# Engineering an antibody Fv against a PH domain-containing protein

## The starting design

The target was a PH domain-containing protein, or possibly one domain of it, with the sequence: MTEQDREKWMARFQVRLAMQPGVDRTVVLRAVKDVAGHCAVTGEHPRAAFGDPDAYAVRAAARLVPADRAARAERHGKVRDAIDSVRKKAGDLSGL

The binder was an antibody Fv whose heavy and light chains began as: VH: QVQLVQSGAEVKKPGASVKVSCKASGYTFLSFAIHWVRQAPGQGLEWMGNILPRLNVQNYAEKFKNRVTMTRDTSISTAYMELSRLRSDDTAVYYCARNKSGIGFAYWGQGTLVTVSS VL: DIVMTQSPLSLPVTPGEPASISCRSSQNLLDDDGNSSLEWYLQKPGQSPQLLIYKVSNRFSGVPDRFSGSGSGTDFTLKISRVEAEDVGVYYCFQSLDIPLTFGQGTKVEIK

This is the structural model for those sequences.
């Protein structure tokens, strides 16, 4: 495994990950950060730490897509709750 | 000082499961993988798999893929290896080990003897 | 899988004499940094394995300089310039390049 093989591993991983259902740019960037961060701390080759890039792309998507979807839903719920609270407060004042 | 302290010896019957623990101290548990290596009596070392604690990612050697589960509890800095459907040839000492950045397995647990007998 | 093959599997030695252990990998271990992910471990009787050599030729901290590693590509050697009684045990080469990570069969070094 060479330094170019590390880059080839990462490039192939990103392409295969982007092909998985539900994967967007946010998921890809998070996955790259996770791999690069682990390898930087440990000095491990990405293939030694994560295995085959195609297989890991499937596993990473399975983990990260639901987590990203849940985080988005939580943010939207908080925004909707905040909007509803403002509308209720405004309605209460107008009945004055 | 990095330390990996494993749970005590186990005696199991064929068909049972065993769960070995590896408690880590002296470093940031989330930052390094924990690897599991076993050694049957009079035999060589055999890598079983690893777990990356921050990401909760596992890689298993194909031989064990359908019977091994590696987990961790980050609140107590502990990794676990569970091997199911035990056979007599699973009798071995099971080690946990951690890589030292850019170097190799500088840190090993003391080993856990698992004996599988009818 | 990268197969690691050691020779010999048993190595009786006389104290004070040199010892040499060969390890061959089924695939080239050289990376594009010019490093090979090849390590040597010693397991003394009744103990956990201990790291001796990493990246072919680098001695781990505390390892005596009578231990040296060499080689490249697929062929690697561990040498002990003068065997001492404390050097008995089983020596393993190991590749950390690709999953599954794999050890050689081990070479048992013992005093004859």
């Amino acid at each position: 495994m060479t330094e170019q093989d590390r880059e080839k591993w990462m490039a192939r991983f990103q392409v295969r990950l982007a092909m998985q259902p539900g994967v967007d740019r946010t998921v890809v960037l998070r996955a790259v950060k996770d791999v690069a961060g682990h390898c930087a701390v440990t000095g491990e080759h990405p293939r030694a730490a994560f295995g085959d890039p195609d297989a890991y792309a499937v596993r990473a998507a399975a983990r990260l897509v639901p987590a990203d979807r849940a985080a988005r839903a939580e943010r939207h719920g908080k925004v909707r709750d905040a909007i509803d609270s403002v509308r209720k407060k405004a309605g209460d004042l107008s009945g004055l | 000082q990095v330390q990996l302290v494993q749970s005590g010896a186990e005696v199991k019957k064929p068909g049972a499961s065993v769960k070995v623990s590896c408690k880590a101290s002296g470093y940031t548990f989330l930052s390094f993988a924990i690897h599991w290596v076993r050694q049957a009596p009079g035999q060589g070392l055999e890598w079983m798999g690893n777990i990356l604690p921050r990401l909760n990612v596992q890689n298993y050697a194909e031989k064990f893929k359908n019977r091994v589960t590696m987990t961790r509890d980050t609140s107590i800095s502990t990794a676990y290896m569970e091997l199911s459907r035990l056979r007599s040839d699973d009798t071995a000492v099971y080690y946990c080990a951690r890589n030292k950045s850019g170097i190799g397995f500088a840190y090993w647990g003391q080993g856990t003897l698992v004996t599988v007998s009818s | 899988d990268i197969v690691m093959t050691q020779s010999p599997l048993s190595l009786p030695v006389t104290p004070g004499e040199p010892a040499s252990i060969s390890c061959r990998s089924s695939q080239n271990l050289l990376d594009d940094d010019g490093n090979s992910s090849l390590e040597w471990y010693l397991q003394k009787p009744g103990q956990s394995p201990q790291l001796l050599i990493y990246k072919v030729s680098n001695r781990f901290s505390g390892v005596p300089d009578r231990f040296s590693g060499s080689g490249s590509g697929t062929d690697f050697t561990l040498k002990i310039s003068r065997v001492e009684a404390e050097d008995v045990g089983v020596y393993y080469c190991f590749q950390s390049l690709d999953i599954p990570l794999t050890f050689g069969q081990g070479t048992k070094v013992e005093i004859k």

Residues are numbered sequentially along each chain, without an antibody numbering scheme. All structures were computed, and each effect comes from comparing scores of predicted interfaces rather than from measurement.

The heavy chain lay across the target's helices. In CDR-H1, F32 rested on target V41 and T42. In CDR-H2, L52 and L55 flanked target F50, V57 met Y56 and R63, and N59 hydrogen-bonded to target R59 and the A49 backbone. CDR-H3 residues N99, S101 and G102 bonded to the backbone of target V41 and T42. Light-chain D32, D98 and I99 touched target T2, R47 and A48, respectively.

Each mutant was made from the best design at that point, called the parent sequence, and compared with it.

## Light-chain S36N/S37W

With S36N/S37W in CDR-L1, the modelled interaction got stronger. Neither serine had made a steady target contact; N36 made none either, and W37 only grazed target G43. Elsewhere, light-chain L97 gained a backbone hydrogen bond with target A48. The benefit may have been indirect, through the seating of the loops, and cannot be assigned to either mutation alone. Both entered the parent sequence.

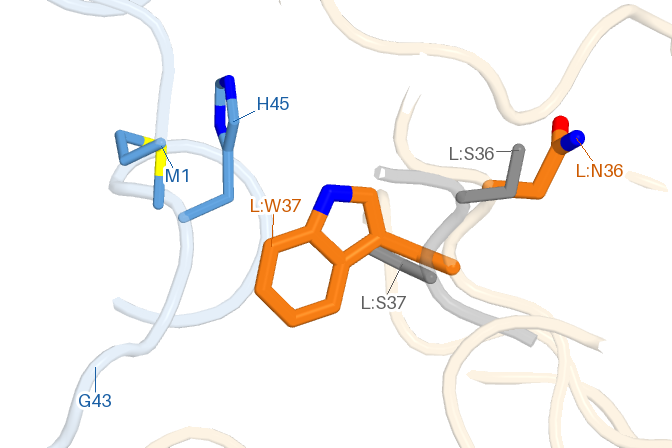
Light-chain S36N/S37W near target M1, G43 and H45, with old side chains in gray, new ones in orange and target residues in blue. Throughout, dashed lines are the polar contacts of just the one model drawn; the text counts only contacts that most of the models share.

## Heavy-chain N59D

The N59D mutant was far inferior by the score. The CDR-H2 asparagine had bonded to target R59 and the A49 backbone, whereas the mutant could not be placed reliably. Aspartate might seem a good partner for arginine, but it lacks the amide's hydrogen-bond donor, which the backbone contact probably needed.

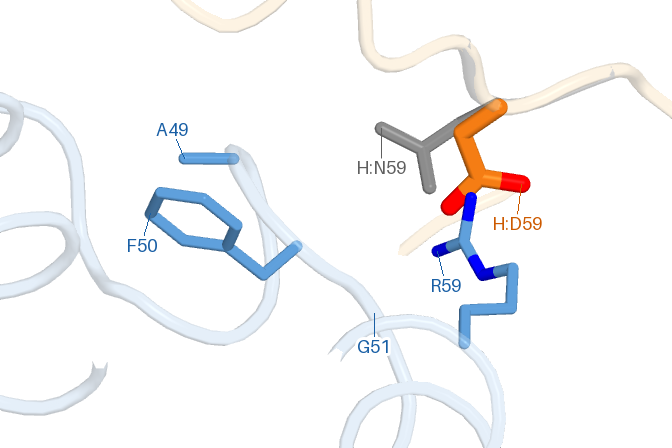
Heavy-chain N59D, laid onto the parent's pose, beside target A49, F50, G51 and R59.

## Heavy-chain S101A

S101A, in CDR-H3, was predicted to bind more tightly. Alanine gave up the serine's hydrogen bond to the target V41 backbone but still lay against T42. Meanwhile heavy-chain H35 gained a hydrogen bond to target E44, and light-chain D31 and D32 engaged target D5. The serine's bond was evidently dispensable, and a small shift of the whole interface may explain the gain. A101 was carried forward.

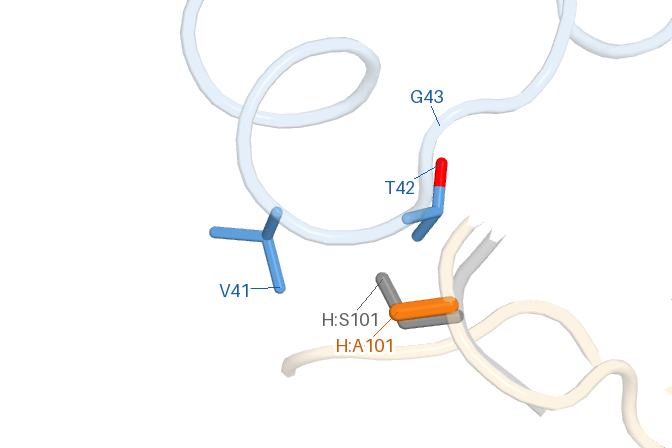
Heavy-chain S101A beside target V41, T42 and G43.

## Heavy-chain L52Y

L52Y made the modelled interaction much weaker. Leucine had nestled against target H38 and F50, and with tyrosine no dependable arrangement emerged. A longer, rigid ring with a polar tip probably did not fit the space beside these two target rings.

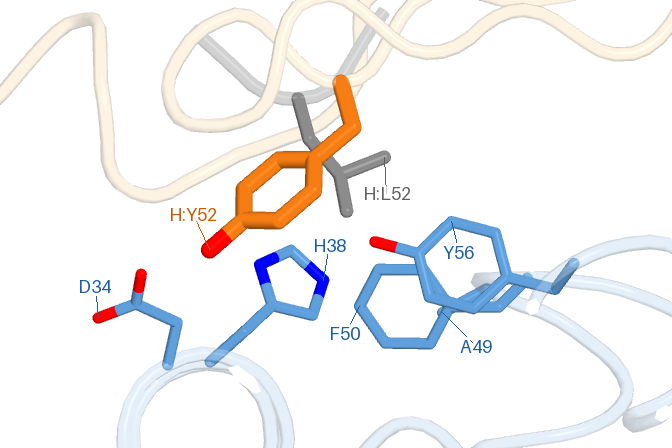
Heavy-chain L52Y among target D34, H38, A49, F50 and Y56.

## Heavy-chain N50S/light-chain I99A

Combining heavy-chain N50S with light-chain I99A gave a mutant inferior by the score. N50 had brushed target A48 and A49, while serine brushed only A49. In CDR-L3, alanine kept the isoleucine's contact with target A48 and added a backbone bond with R47, but no longer reached G51. Heavy-chain N59 traded its bonds to target A49 and R59 for one to the A48 backbone. Shortening both side chains may have let the interface slip.

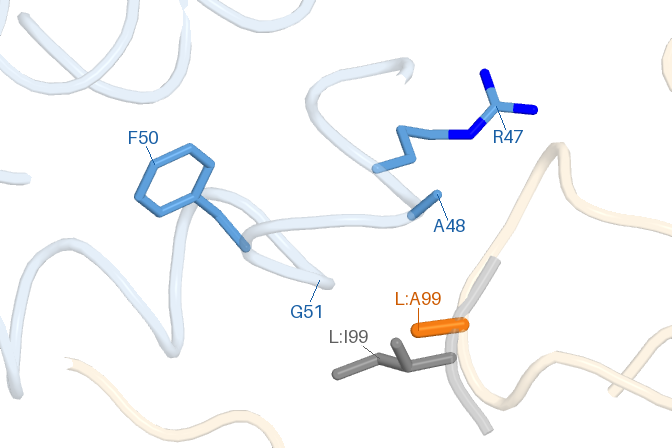
Light-chain I99A beside target R47, A48, F50 and G51.

## Light-chain L97F

For L97F, in CDR-L3, the prediction was weaker binding. Phenylalanine preserved the leucine's contact with target H45 and its backbone bond with A48, and also reached Q4. Light-chain D33 gained a salt bridge with target R6, but D31 and D32 lost contacts with target D5. The larger ring may have displaced the neighbouring CDR-L1, at a cost exceeding its added contact.

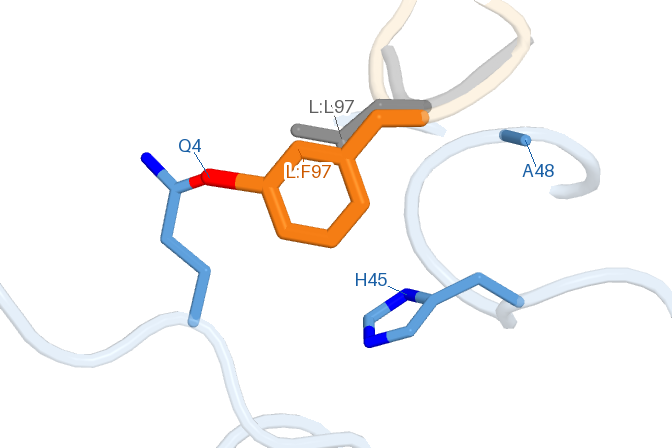
Light-chain L97F beside target Q4, H45 and A48.

## Light-chain D32E/L101F

The modelled interaction weakened sharply with D32E/L101F. In the parent sequence, D32 had formed a salt bridge with target K8 and a backbone hydrogen bond to D5, while L101 of CDR-L3 rested on target A48. The mutant's placement was too uncertain to show contacts. Both mutations added bulk, and either could have caused crowding.

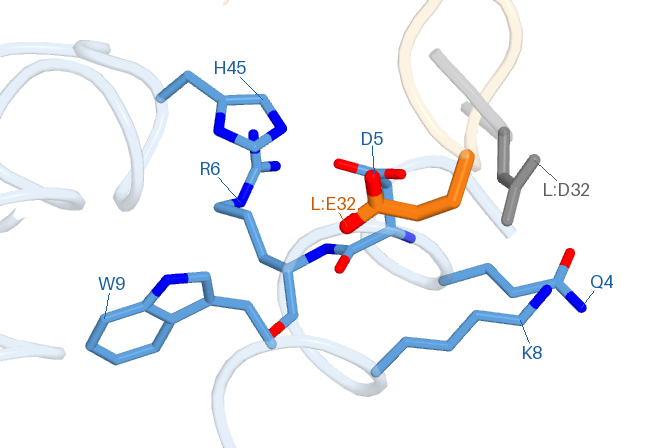
Light-chain D32E, laid onto the parent's pose, among target Q4, D5, R6, K8, W9 and H45.

## Heavy-chain N59V/A101L

N59V/A101L was predicted to bind far more weakly, and no trustworthy complex was obtained. Valine could not make the asparagine's side-chain hydrogen bonds to target A49 and R59, and leucine put a much larger group where alanine had met T42. The result agreed with a need for the amide at position 59, although crowding at 101 could also have contributed.

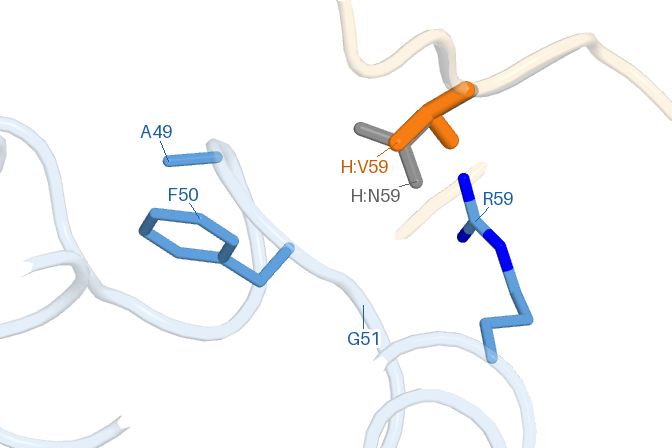
Heavy-chain N59V, laid onto the parent's pose, beside target A49, F50, G51 and R59.

## Heavy-chain F32L/light-chain D31G

Heavy-chain F32L with light-chain D31G proved far inferior by the score. Phenylalanine had covered target V41 and T42, but leucine reached only T42. Glycine lost the aspartate's contacts with target D5 and H45, and the adjacent light-chain D32 lost its backbone bond to D5. Both sides of the interface thinned, so the cost could not be apportioned.

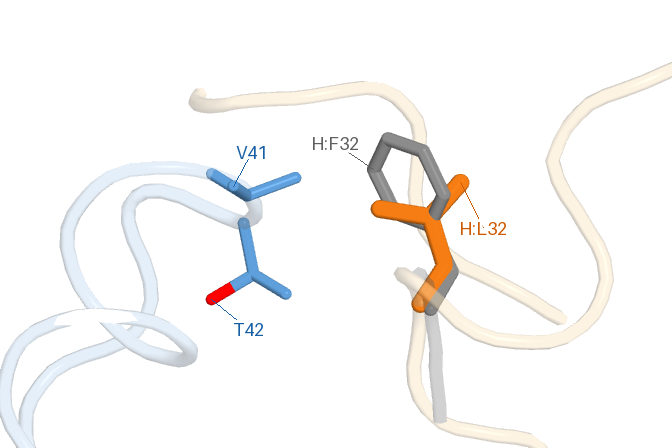
Heavy-chain F32L beside target V41 and T42.

## Light-chain D31N

D31N alone left the modelled interaction much weaker. The aspartate had sat close to target D5, so neutralising it might have been expected to relieve repulsion. Asparagine kept the contact with target H45 but lost D5, and light-chain D32 lost its bonds to target D5 and K8 while gaining one to the R6 backbone. Heavy-chain H35 also let go of target E44. The carboxylate may have helped position CDR-L1, a role that a nearby like charge does not rule out.

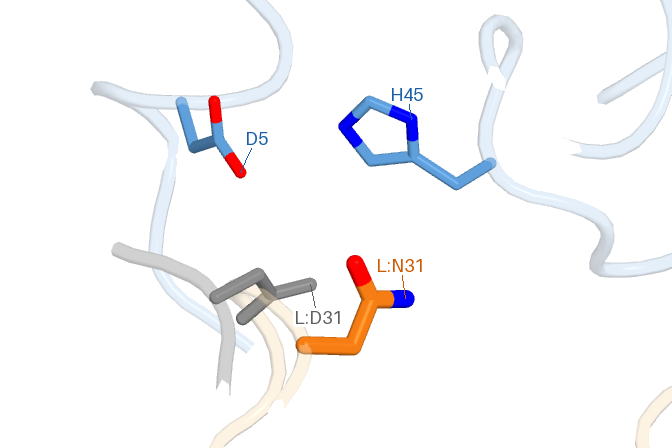
Light-chain D31N beside target D5 and H45.

## Light-chain I99Q

The I99Q mutant was superior by the score. Glutamine lay against target A48 and G51, as isoleucine had, and added a hydrogen bond to the A48 backbone. Heavy-chain N50 also gained a bond to the target A49 backbone. Small target side chains leave the main chain accessible here, which probably suits a residue long enough to pack and polar enough to bond. Q99 joined the parent sequence.

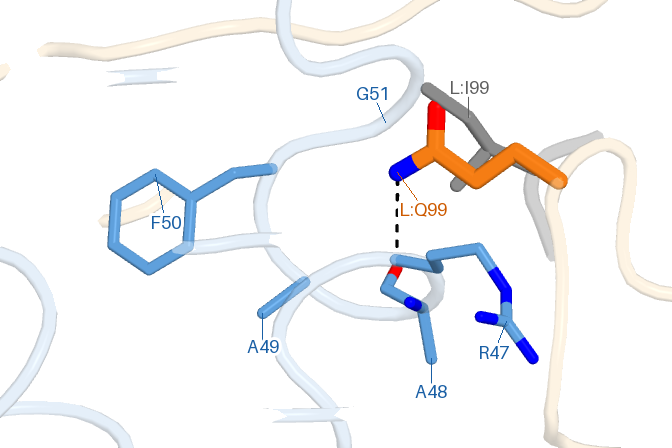
Light-chain I99Q beside target R47, A48, A49, F50 and G51.

## Light-chain L97N/L101M

Much weaker binding was predicted for L97N/L101M. Asparagine formed hydrogen bonds with target R47 but gave up the leucine's packing on H45 and R47 and its backbone bond with A48. Methionine still touched A48, as L101 had. Heavy-chain H35 and N50 lost their bonds to target E44 and A49. The new polar contacts apparently could not replace the fit of the leucines, though neither mutation was tested alone.

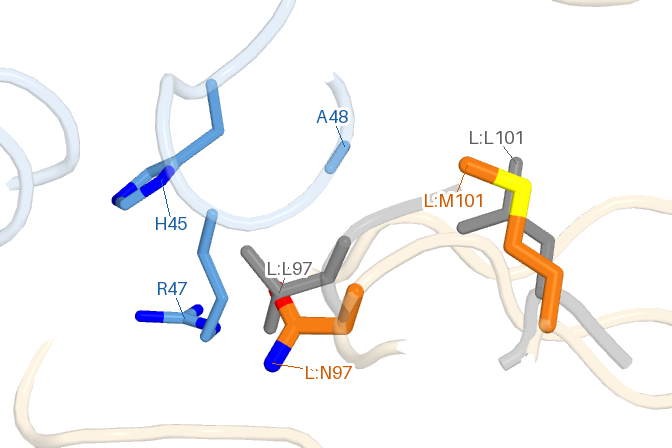
Light-chain L97N/L101M beside target H45, R47 and A48.

## Light-chain D33S/L101D

D33S/L101D greatly weakened the modelled interaction and left the binder's position unresolved. Serine removed the charge that had paired with target R6, while aspartate introduced one where leucine had met the methyl group of target A48. Either a lost salt bridge or a charge in nonpolar surroundings could have been responsible.

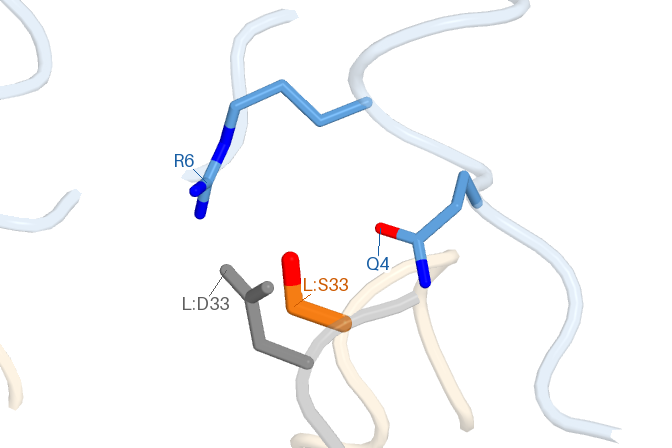
Light-chain D33S, laid onto the parent's pose, beside target Q4 and R6.

## Light-chain S96Y

S96Y, in CDR-L3, left the score essentially unchanged. Serine had only skimmed target A48, whereas tyrosine lay against A48 and E44 and hydrogen-bonded to E44. However, heavy-chain A101 lost contact with target T42, and light-chain L97 exchanged target R47 for Q4. Gains and losses seemingly cancelled, and the parent sequence kept its serine.

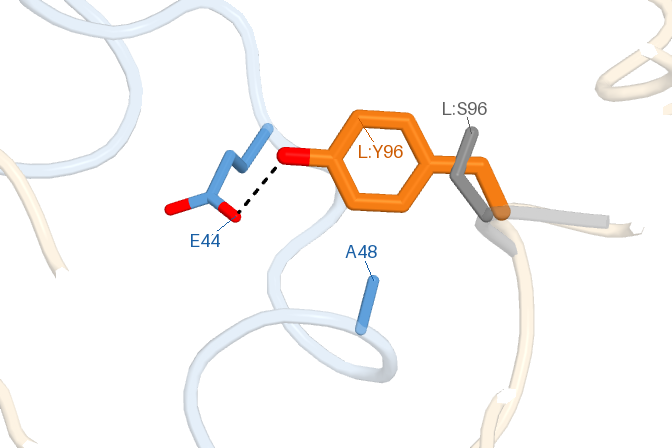
Light-chain S96Y beside target E44 and A48.

## Light-chain L101G

With L101G, the mutant was predicted to bind much more weakly. Glycine lost the leucine's contact with target A48, and the bonds from heavy-chain H35 and N50 to target E44 and A49 disappeared too. This single mutation suggested that L101 supported the junction of the two chains as well as touching the target. It also offered a possible explanation for the paired mutants carrying phenylalanine, methionine or aspartate here.

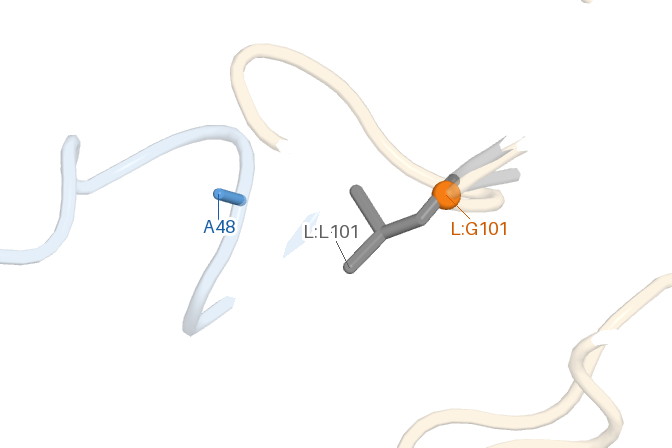
Light-chain L101G beside target A48.

## Heavy-chain L52I/N99D

Although chemically conservative, L52I/N99D was far inferior by the score and yielded no reliable model of the complex. Isoleucine altered the branching of the side chain facing target H38 and F50. Aspartate replaced an amide that had bonded to the target T42 backbone, and brought a negative charge next to E44. Altered shape, a lost donor and repulsion were all plausible causes.

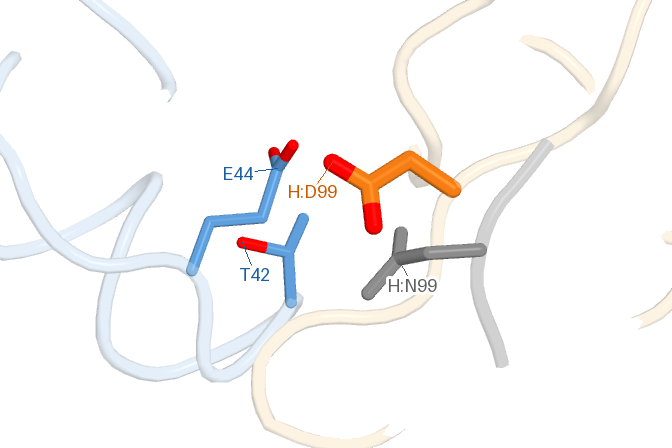
Heavy-chain N99D, laid onto the parent's pose, beside target T42 and E44.

## Heavy-chain A101T

The modelled interaction held about level with A101T. Threonine kept the contact with target T42 and restored the V41 backbone bond that serine had once made, while light-chain D32 lost its packing on target D5. A hydroxyl was therefore tolerated here but brought no clear advantage, and alanine stayed.

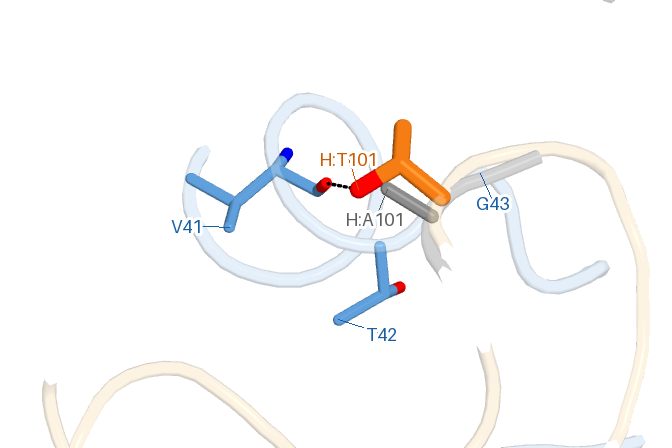
Heavy-chain A101T beside target V41, T42 and G43.

## Heavy-chain L55S

Predicted binding became far weaker with L55S. Leucine had spanned target D34, F50 and R63, whereas serine left only a backbone hydrogen bond to R63. Across the interface, light-chain L97 lost its hold on target R47 and A48. A small polar group probably could not replace the nonpolar cover over F50.

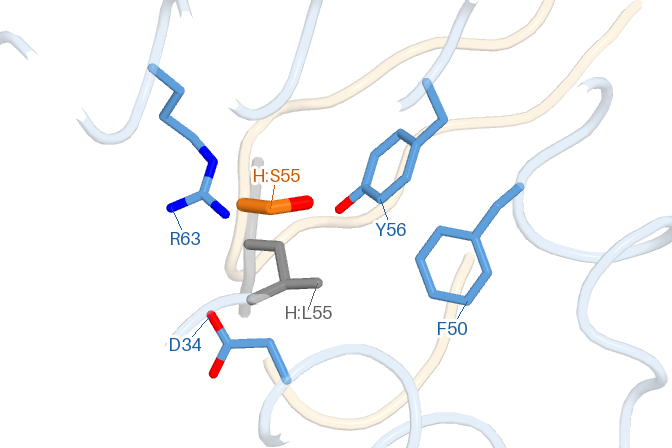
Heavy-chain L55S among target D34, F50, Y56 and R63.

## The final design

The best design carried heavy-chain S101A and light-chain S36N/S37W/I99Q. It was far superior to the start by the score, and its interface was predicted with confidence.

Its sequences were: VH: QVQLVQSGAEVKKPGASVKVSCKASGYTFLSFAIHWVRQAPGQGLEWMGNILPRLNVQNYAEKFKNRVTMTRDTSISTAYMELSRLRSDDTAVYYCARNKAGIGFAYWGQGTLVTVSS VL: DIVMTQSPLSLPVTPGEPASISCRSSQNLLDDDGNNWLEWYLQKPGQSPQLLIYKVSNRFSGVPDRFSGSGSGTDFTLKISRVEAEDVGVYYCFQSLDQPLTFGQGTKVEIK

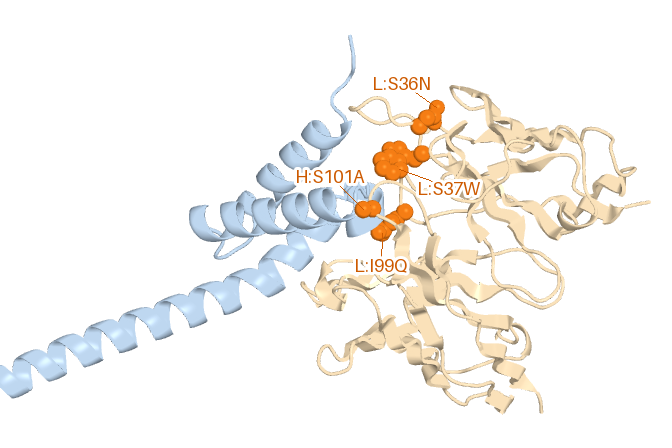
The final complex, with the target in pale blue, the binder in pale orange and side chains that differ from the start as orange spheres.

## What this target wants from a binder

The predictions favored aliphatic packing around target F50, supplied by heavy-chain L52 and L55, and on target A48, supplied by light-chain L101. Light-chain L97 suited target H45 and R47 better than a larger ring did. Light-chain W37 also rested on H45 in the final model, although its contribution was never separated from that of N36.

Along the accessible target backbone, the predictions favored neutral amides: heavy-chain N59 at A49 and light-chain Q99 at A48. Heavy-chain N50 at A49 and N99 at T42 fitted the same pattern, but were changed only in pairs, as was heavy-chain F32 over V41 and T42. Alanine or threonine served at heavy-chain 101. In CDR-L1, aspartate was preferred at light-chain 31 despite nearby target D5, and light-chain D33 and D98 paired with target R6 and R47.

The changes to avoid, by these predictions, were enlarging heavy-chain L52 or light-chain L97, trimming heavy-chain L55 or light-chain L101, charging heavy-chain N59 and neutralising light-chain D31. An added hydrogen bond was favored when the surrounding packing survived, and gave no gain when it came at that packing's expense.